# Nanobody mutations against a STAS/SEC14 domain-containing protein

The target is a STAS/SEC14 domain-containing protein from Alteromonadaceae, possibly one domain of a longer chain.

Target sequence: MTDYQRVHGSVSIELQDRILILHAEGPANADLIQQYQHDVKHYRELLRGKPWGNLVVFYNEPLFPPDARELMYQSIQRSRESGMVAVAVVLSDVNSPLTVRHFWDAIYTHVDMPHDFFDSQDQACEWLKTFL

Starting nanobody, numbered sequentially from its first residue: QVQLVESGGGLVQSGDSLRLSCTASGRTYILNSMGWYRQAPGKRRELVADIKTNGKTLYADSVKGRFTISRDNTKDTVYLQMNSLKPEDTAVYYCNAFSPKENKEYWGKGTQVTVSS

A model of the two together, with the target as the first chain:
């Protein structure tokens, strides 16, 4: 009763200029994605109208089951509509990096979201600035 | 059916403090976000503060350092301590809660806060 009723994983959000920085720890469930969609509305409104970049730092096992995949597609499209022009991904402390890279590459490709993978937040940030 | 009941609004002078509280009843699922929005006449409703079950908070820039949000998870109650109130804080304050399982927001009826100069 208690565990399956909870949000699994975590997403923290911070904004630095026009780069929205997410620290996302899996394993995740659909509840986490819905909570994130609620939380990110504030930032989408602040950023709306001009290009912004998304820097995502993944930890642990940032994967989710297929039922949450459609929710993630919808979330990315909403951010794109608010002005998100690119996503930079950093795998910080991830159990299966090649699997995670493939998983997220497929997600961003499916929604035609410009994206790439980087070894550090500094490299990711410099790349995002080329779109701003 | 989730119901949110606010209390603590009122008329105060610039520089005064107020404490709002909001209690949720009737939830089936965890209200992972509880918080406060406000709306002044002729303006859009805006976020004031939000707090998660794990204690993580978010504040609008306009209230940082003056307002403090807290919650008691055992009572499904959220509090907003508003210090150093300014006339621009005048608004109807609405309690808000979000159930990620249901993907559903709940709203209180609002409580008026009026700050005179």
């Amino acid at each position: 009763m208690t565990d399956y009723q909870r949000v699994h994983g975590s997403v923290s959000i911070e904004l630095q200029d026009r780069i929205l920085i997410l620290h996302a720890e899996g394993p995740a469930n659909a509840d986490l994605i819905q909570q994130y969609q609620h939380d990110v509305k504030h930032y989408r409104e602040l950023l709306r109208g001009k290009p912004w970049g998304n820097l995502v730092v993944f930890y642990n096992e940032p994967l989710f089951p297929p039922d949450a995949r459609e929710l993630m597609y919808q979330s990315i499209q909403r951010s794109r509509e608010s002005g998100m022009v690119a996503v930079a991904v950093v795998l910080s402390d991830v159990n299966s990096p090649l699997t995670v890279r493939h998983f997220w590459d497929a997600i961003y490709t499916h929604v035609d979201m410009p994206h790439d993978f980087f070894d550090s937040q500094d490299q990711a940030c410099e790349w995002l600035k080329t779109f701003l | 059916q989730v119901q949110l009941v606010e209390s603590g609004g009122g008329l105060v002078q610039s520089g005064d403090s107020l404490r709002l509280s909001c209690t949720a009843s009737g939830r089936t699922y965890i209200l992972n976000s509880m918080g406060w929005y406000r709306q002044a006449p002729g303006k859009r409703r805006e976020l004031v503060a939000d707090i998660k079950t794990n204690g993580k908070t978010l504040y609008a820039d306009s209230v940082k350092g003056r307002f403090t949000i807290s919650r008691d998870n055992t009572k499904d109650t959220v509090y907003l301590q508003m210090n150093s109130l300014k006339p621009e804080d005048t608004a109807v304050y609405y309690c808000n809660a979000f159930s990620p399982k249901e993907n559903k927001e709940y709203w209180g009826k609002g409580t008026q806060v009026t700050v005179s100069s």

Nothing here was measured in a lab: the structures are computed, and each effect is called from a structure prediction model's own score for the interface.

## Lysine 52 to arginine, with phenylalanine 98 to threonine

Lys52 sits in the binder's CDR2, where it packs against the target's Gln35 and forms a salt bridge with the target's Asp39. Phe98, in CDR3, packs against target Gln34, Gln35 and His38. This variant changes both.

With lysine 52 to arginine and phenylalanine 98 to threonine, the binder likely ranks far below the baseline, which stays the starting design. The model doesn't settle on a placement for either new side chain. Arginine keeps the positive charge while threonine gives up the aromatic ring, so the loss of the ring is the likelier problem, but the pair can't be separated here.

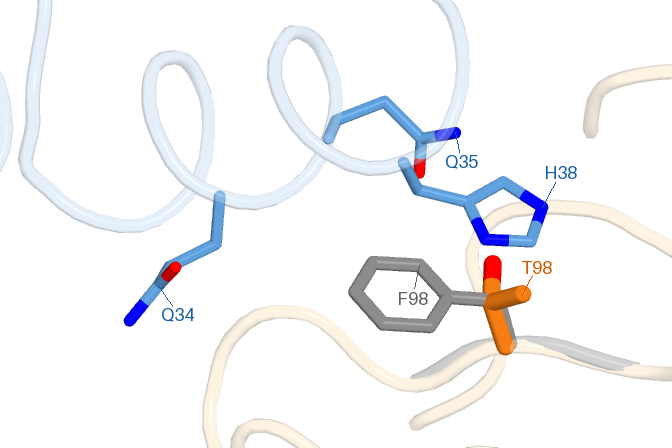
Close-up of phenylalanine 98 to threonine, laid onto the earlier design's pose, with the old side chain gray, the new one orange and target residues Gln34, Gln35 and His38 blue. These views use one predicted model apiece and draw its polar contacts as dashes; the text goes by what most predictions agree on, which may be fewer bonds.

## Phenylalanine 98 to isoleucine, with proline 100 to valine

Phe98 is mutated again, this time alongside Pro100, a CDR3 neighbor that packs against target Val7, Asp31 and Gln35.

Were the binder to take on both mutations, the predicted result would be a large loss of binding. The baseline is unchanged. Neither new residue gets a reliable placement. Isoleucine and valine are both greasy, so hydrophobicity alone doesn't seem to be enough; the ring shapes of phenylalanine and proline may matter, though this variant can't say which one matters more.

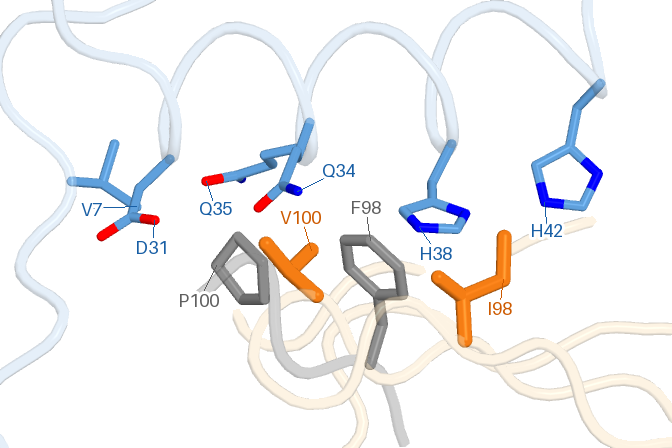
Close-up of phenylalanine 98 to isoleucine and proline 100 to valine, with target residues Val7, Asp31, Gln34, Gln35, His38 and His42.

## Asparagine 32 to leucine

Asn32 is in the binder's CDR1. It packs against target Val7 and Gln35 and also hydrogen-bonds to Gln35.

Relative to the baseline, asparagine 32 to leucine makes the binder a far poorer predicted binder of the target, so Asn32 stays. The model offers no trustworthy position for the leucine. The likely reason is polarity: a leucine side chain is about the same size but can't hydrogen-bond to Gln35.

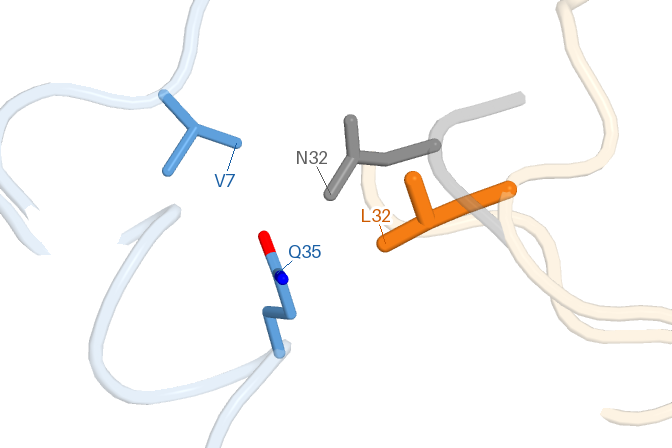
Close-up of asparagine 32 to leucine, with target residues Val7 and Gln35.

## Phenylalanine 98 to proline, with lysine 101 to arginine

Phe98 still covers target Gln34, Gln35 and His38. Lys101, also in CDR3, forms a salt bridge with the target's Asp31.

The double substitution is predicted to reduce affinity for the target sharply, and the baseline carries on without it. Neither residue is placed with confidence. Lysine to arginine preserves the charge that Asp31 needs, so the proline, which has no aromatic ring, is the first suspect. That remains a guess until arginine 101 is seen alone.

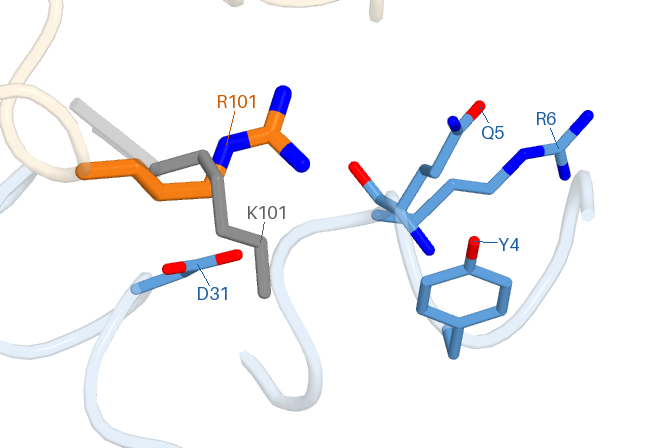
Close-up of lysine 101 to arginine, laid onto the earlier design's pose, with target residues Tyr4, Gln5, Arg6 and Asp31.

## Proline 100 to isoleucine

Here Pro100 changes alone, putting its packing against target Val7, Asp31 and Gln35 at stake.

Evaluated: proline 100 to isoleucine. This binder is predicted to bind much more weakly than the baseline, which keeps its proline. Isoleucine packs against target Asp31 and Gln34, but no longer against Val7 or Gln35. Elsewhere, binder Asn32 loses its packing and hydrogen bond to Gln35, and Phe98 loses its packing there too. Binder Arg44 picks up a salt bridge with target Glu45, which evidently doesn't compensate. Isoleucine's bulkier, more flexible side chain probably fits less well beside Gln35.

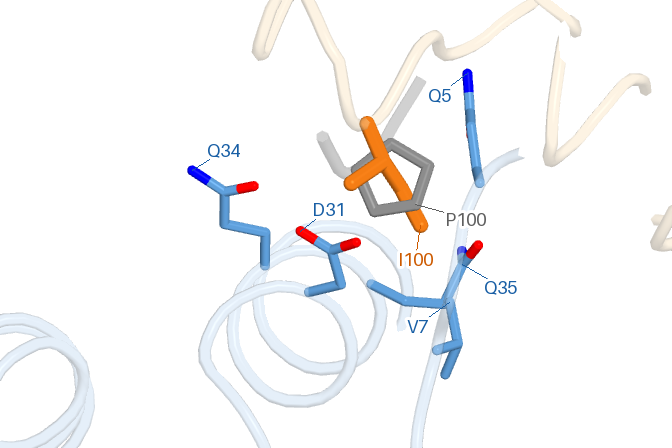
Close-up of proline 100 to isoleucine, with target residues Gln5, Val7, Asp31, Gln34 and Gln35.

## Asparagine 103 to glutamate

Asn103, further along CDR3, packs against the target's Gln34.

With asparagine 103 to glutamate, the binder likely ranks far below the baseline, and the mutation isn't kept. The glutamate has no dependable placement, so the contacts don't explain the size of the drop. The plain chemical difference is a new negative charge where a neutral side chain had been.

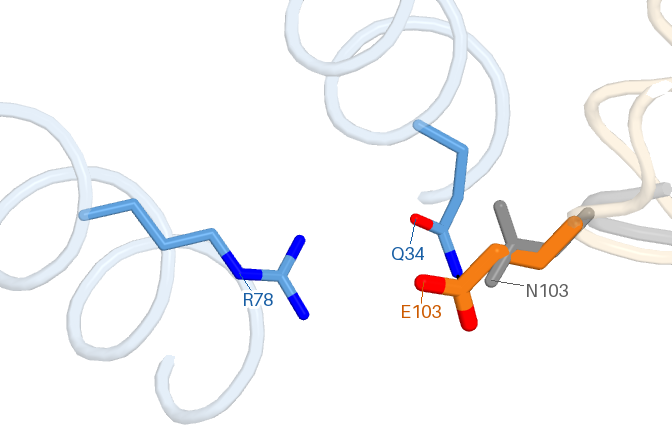
Close-up of asparagine 103 to glutamate, with target residues Gln34 and Arg78.

## Asparagine 32 to serine, with proline 100 to alanine

Both positions are familiar: Asn32 packs against target Val7 and Gln35 and hydrogen-bonds to Gln35, while Pro100 packs against Val7, Asp31 and Gln35. Both now become smaller.

Were the binder to take on this pair, the predicted result would be a large loss of binding, leaving the baseline as it was. Serine keeps the hydrogen bond to Gln35 but not the packing, and alanine touches only Asp31. Lost side-chain bulk is the likely common thread, although the two contributions can't be split.

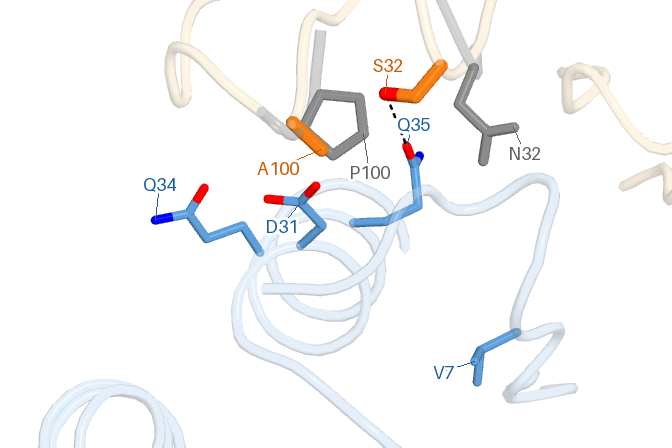
Close-up of asparagine 32 to serine and proline 100 to alanine, with target residues Val7, Asp31, Gln34 and Gln35.

## Serine 33 to tryptophan

Ser33, next to Asn32 in CDR1, makes a hydrogen bond to the target's Gln35.

Relative to the baseline, serine 33 to tryptophan makes the binder a far poorer predicted binder of the target. Serine is retained. The model can't place the tryptophan reliably. Size is the simplest explanation: one of the smallest side chains is replaced by the largest.

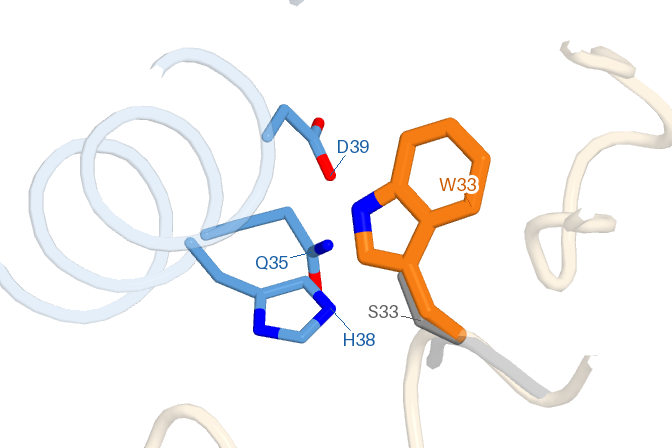
Close-up of serine 33 to tryptophan, laid onto the earlier design's pose, with target residues Gln35, His38 and Asp39.

## Phenylalanine 98 to glutamate

This variant puts a charged side chain where Phe98 packs against target Gln34, Gln35 and His38.

The phenylalanine 98 to glutamate substitution is predicted to reduce affinity for the target severely, and the baseline doesn't move. No position for the glutamate can be trusted. It lacks the aromatic ring and brings a charge into a packing contact, which probably costs more than it returns.

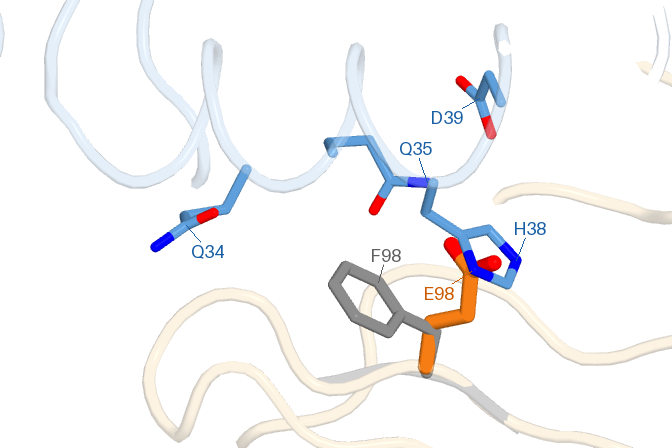
Close-up of phenylalanine 98 to glutamate, laid onto the earlier design's pose, with target residues Gln34, Gln35, His38 and Asp39.

## Lysine 52 to glutamate

Lys52 changes by itself this time. Its job is the salt bridge with target Asp39, plus packing against Gln35.

Evaluated: lysine 52 to glutamate. This binder is predicted to bind much more weakly than the baseline, so the lysine remains. The new side chain has no confident placement, but the charge argument is simple: glutamate is negative, like Asp39, so attraction likely gives way to repulsion.

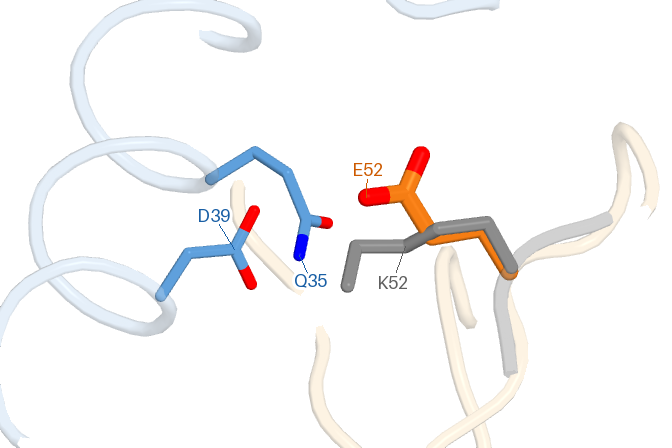
Close-up of lysine 52 to glutamate, laid onto the earlier design's pose, with target residues Gln35 and Asp39.

## Phenylalanine 98 to tryptophan

Tryptophan is also aromatic, so this one asks whether any large ring can cover target Gln34, Gln35 and His38.

With phenylalanine 98 to tryptophan, the binder likely ranks far below the baseline, which keeps Phe98. Again the model is unsure where the side chain goes. Since aromaticity is preserved, tryptophan's extra bulk is the probable trouble.

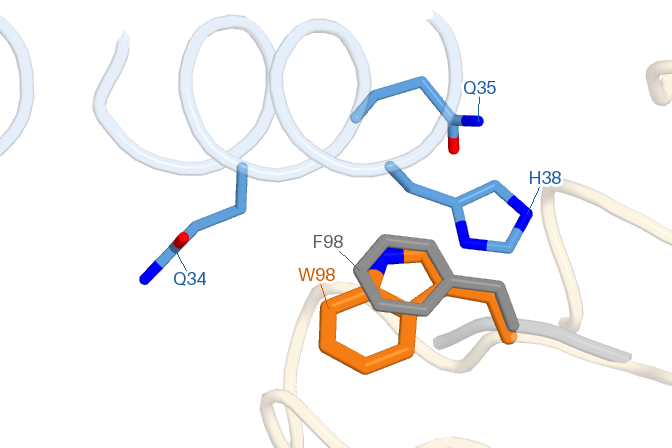
Close-up of phenylalanine 98 to tryptophan, laid onto the earlier design's pose, with target residues Gln34, Gln35 and His38.

## Lysine 52 to threonine, with glutamate 105 to histidine

Lys52 holds target Asp39 and Gln35. Glu105, near the end of CDR3, packs against and hydrogen-bonds to target His38, and forms a salt bridge with target Lys41.

Were the binder to take on both mutations, the predicted result would be a large loss of binding, and neither is carried forward. The binder lands in a different pose: Thr52 just grazes target Arg101, and His105 packs against target His102. Threonine can't supply lysine's positive charge, and histidine can't supply glutamate's negative one, so the original pose probably loses ionic anchors on both sides. Which loss matters more is unclear.

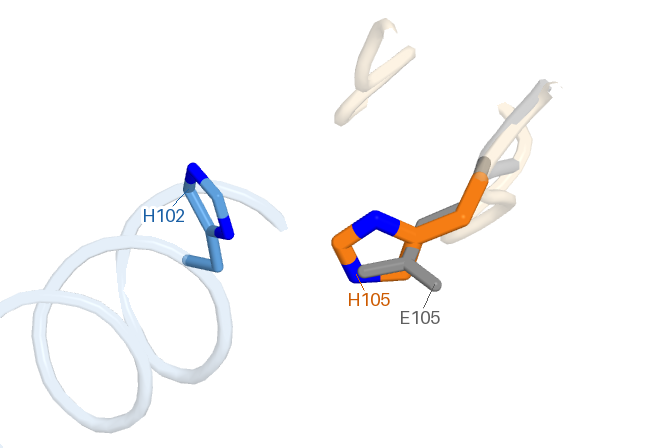
Close-up of glutamate 105 to histidine, with the old binder laid onto the new pose and target residue His102 drawn.

## Lysine 52 to tyrosine

Another single change at Lys52, still the partner of target Asp39 and a packing neighbor of Gln35.

Relative to the baseline, lysine 52 to tyrosine makes the binder a far poorer predicted binder of the target. The lysine stays put. Tyrosine isn't placed with confidence; it has size and some polarity but no positive charge for Asp39, which is the likely shortfall.

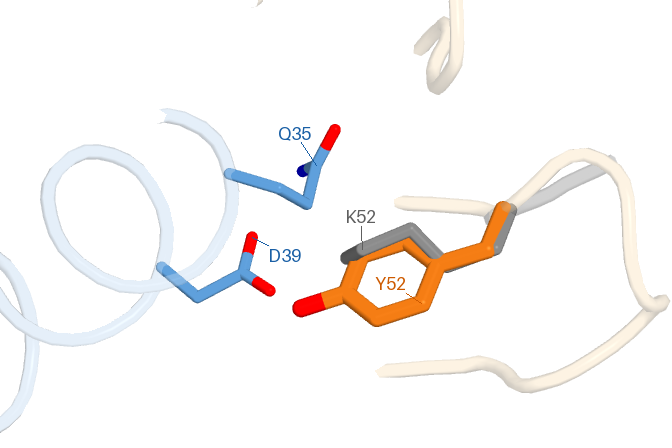
Close-up of lysine 52 to tyrosine, laid onto the earlier design's pose, with target residues Gln35 and Asp39.

## Lysine 56 to glutamine

Lys56, at the far end of CDR2, packs against the target's Ser12 and has no charged partner there.

The lysine 56 to glutamine substitution is predicted to enhance affinity for the target, and it becomes part of the new baseline. Gln56 hydrogen-bonds to the backbone of target Val11, while the salt bridge between binder Glu105 and target Lys41 disappears from the model. A neutral, polar side chain may simply suit this strand better than an unpaired charge.

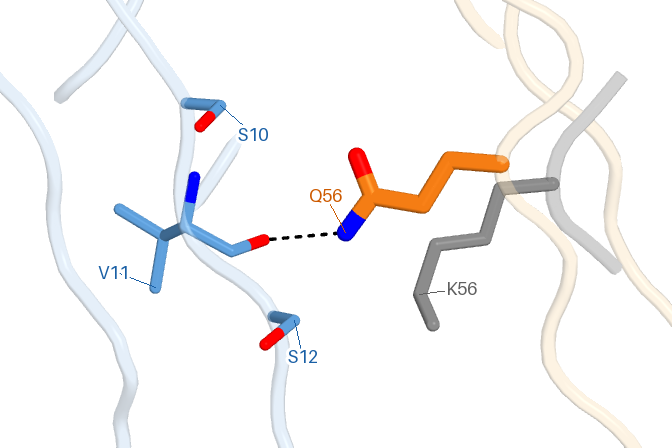
Close-up of lysine 56 to glutamine, with target residues Ser10, Val11 and Ser12.

## Lysine 101 to arginine

Arginine 101 now appears alone, on the Gln56 baseline. The lysine it replaces forms a salt bridge with target Asp31.

Evaluated: lysine 101 to arginine. This binder is predicted to bind about as strongly as the baseline, so the baseline keeps lysine for now. Arg101 retains the salt bridge, packs against Asp31 and hydrogen-bonds to the backbone of target Tyr4. The shared positive charge probably explains the similar result. It also makes arginine a less likely culprit in the earlier pairing with proline 98.

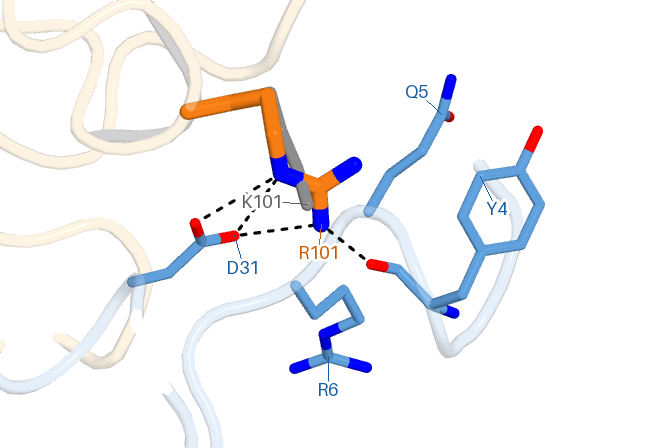
Close-up of lysine 101 to arginine, with target residues Tyr4, Gln5, Arg6 and Asp31.

## Leucine 58 to isoleucine

Leu58, in CDR2, packs against the target's Tyr43.

With leucine 58 to isoleucine, the binder likely ranks above the baseline, and the mutation is adopted. Ile58 keeps Tyr43 and adds packing against target Asp39. The Gln56 hydrogen bond to the Val11 backbone is no longer seen. Isoleucine is equally greasy but differently branched, and that shape probably accounts for the broader contact.

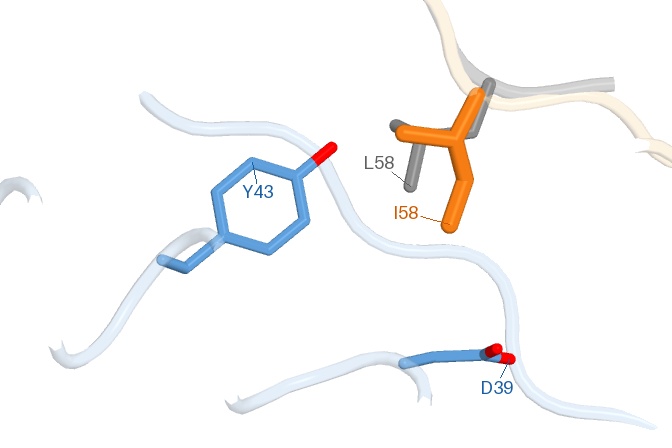
Close-up of leucine 58 to isoleucine, with target residues Asp39 and Tyr43.

## Isoleucine 30 to glutamate, with lysine 101 to arginine

Ile30, in CDR1, only just reaches the target's Arg6. Lys101 has its salt bridge with target Asp31, and its arginine replacement returns here with a partner.

Were the binder to take on both mutations, the predicted result would be an improvement in binding, so both join the baseline. Glu30 forms a salt bridge with Arg6. Arg101 keeps its salt bridge and packing with Asp31, though it now sits near the like-charged Arg6. Because arginine 101 alone was roughly neutral on a slightly earlier baseline, the new Glu30 charge pair is the likelier source of the gain, but glutamate 30 was never tried alone.

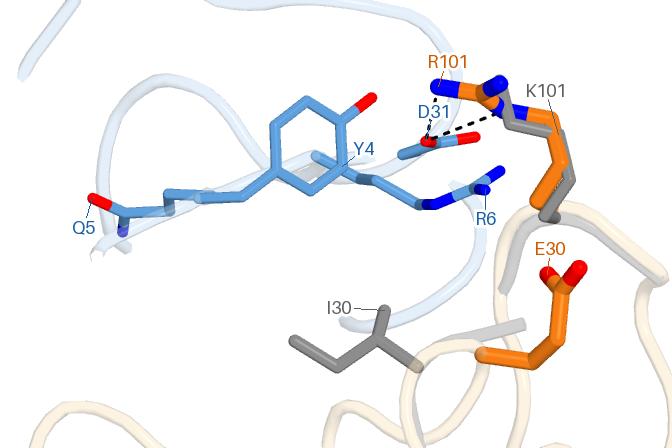
Close-up of isoleucine 30 to glutamate and lysine 101 to arginine, with target residues Tyr4, Gln5, Arg6 and Asp31.

## Phenylalanine 98 to leucine

Phe98 is still packing against target Gln34, Gln35 and His38 in the updated baseline.

Relative to the baseline, phenylalanine 98 to leucine makes the binder a poorer predicted binder of the target, and phenylalanine is kept. Leu98 still packs against Gln35 and His38 but loses Gln34. A smaller side chain without a ring likely covers less of the surface.

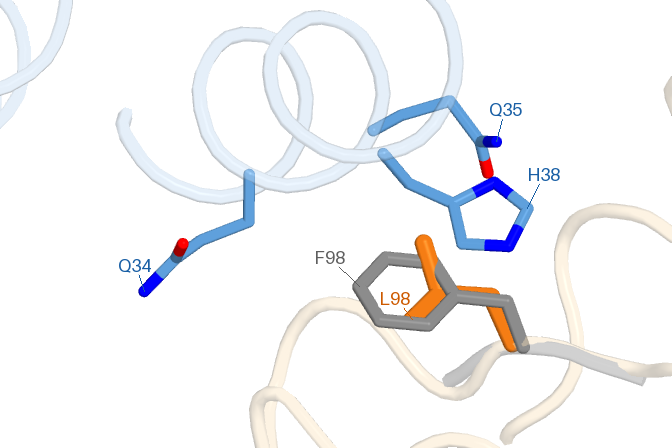
Close-up of phenylalanine 98 to leucine, with target residues Gln34, Gln35 and His38.

## The overall best design

The best design carries glutamate 30, glutamine 56, isoleucine 58 and arginine 101. It is predicted to be far better than the starting nanobody, with a confidently modelled interface.

Final sequence: QVQLVESGGGLVQSGDSLRLSCTASGRTYELNSMGWYRQAPGKRRELVADIKTNGQTIYADSVKGRFTISRDNTKDTVYLQMNSLKPEDTAVYYCNAFSPRENKEYWGKGTQVTVSS

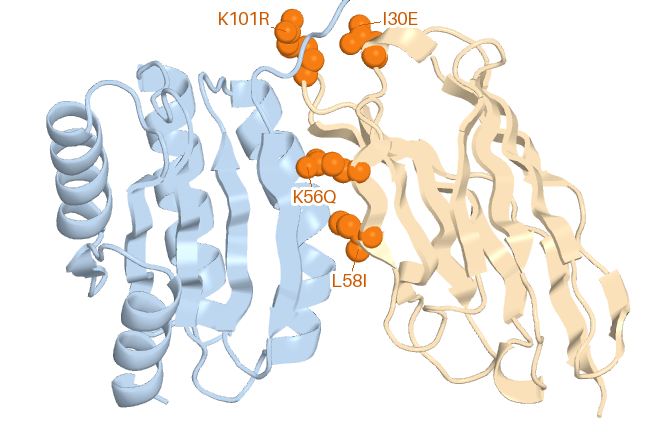
The whole final complex, with the target pale blue, the binder pale orange, and the side chains that differ from the start shown as orange spheres.

## What this target wants from a binder

The predictions favor phenylalanine at binder position 98, over target Gln34, Gln35 and His38. Every replacement scores worse, including tryptophan, glutamate and leucine on their own, so both the ring and its size seem to matter.

Around target Gln35, they favor a small polar residue at 33 and asparagine at 32, which combines packing with a hydrogen bond. Proline looks best at 100: isoleucine fails alone, while valine and alanine were only tested in pairs. Avoid a negative charge at 103.

Charge should complement the target. Position 52 wants a positive side chain facing Asp39; glutamate and tyrosine both fail there, and arginine was never isolated. Position 101 accepts lysine or arginine opposite Asp31. Glutamate at 30 probably helps by pairing with Arg6, and glutamate at 105 suits His38 and Lys41, though its only replacement came with another mutation.

At the CDR2 edge, glutamine is favored over lysine at 56, even though its hydrogen bond doesn't persist in the final model, and isoleucine over leucine at 58, against Tyr43 and Asp39.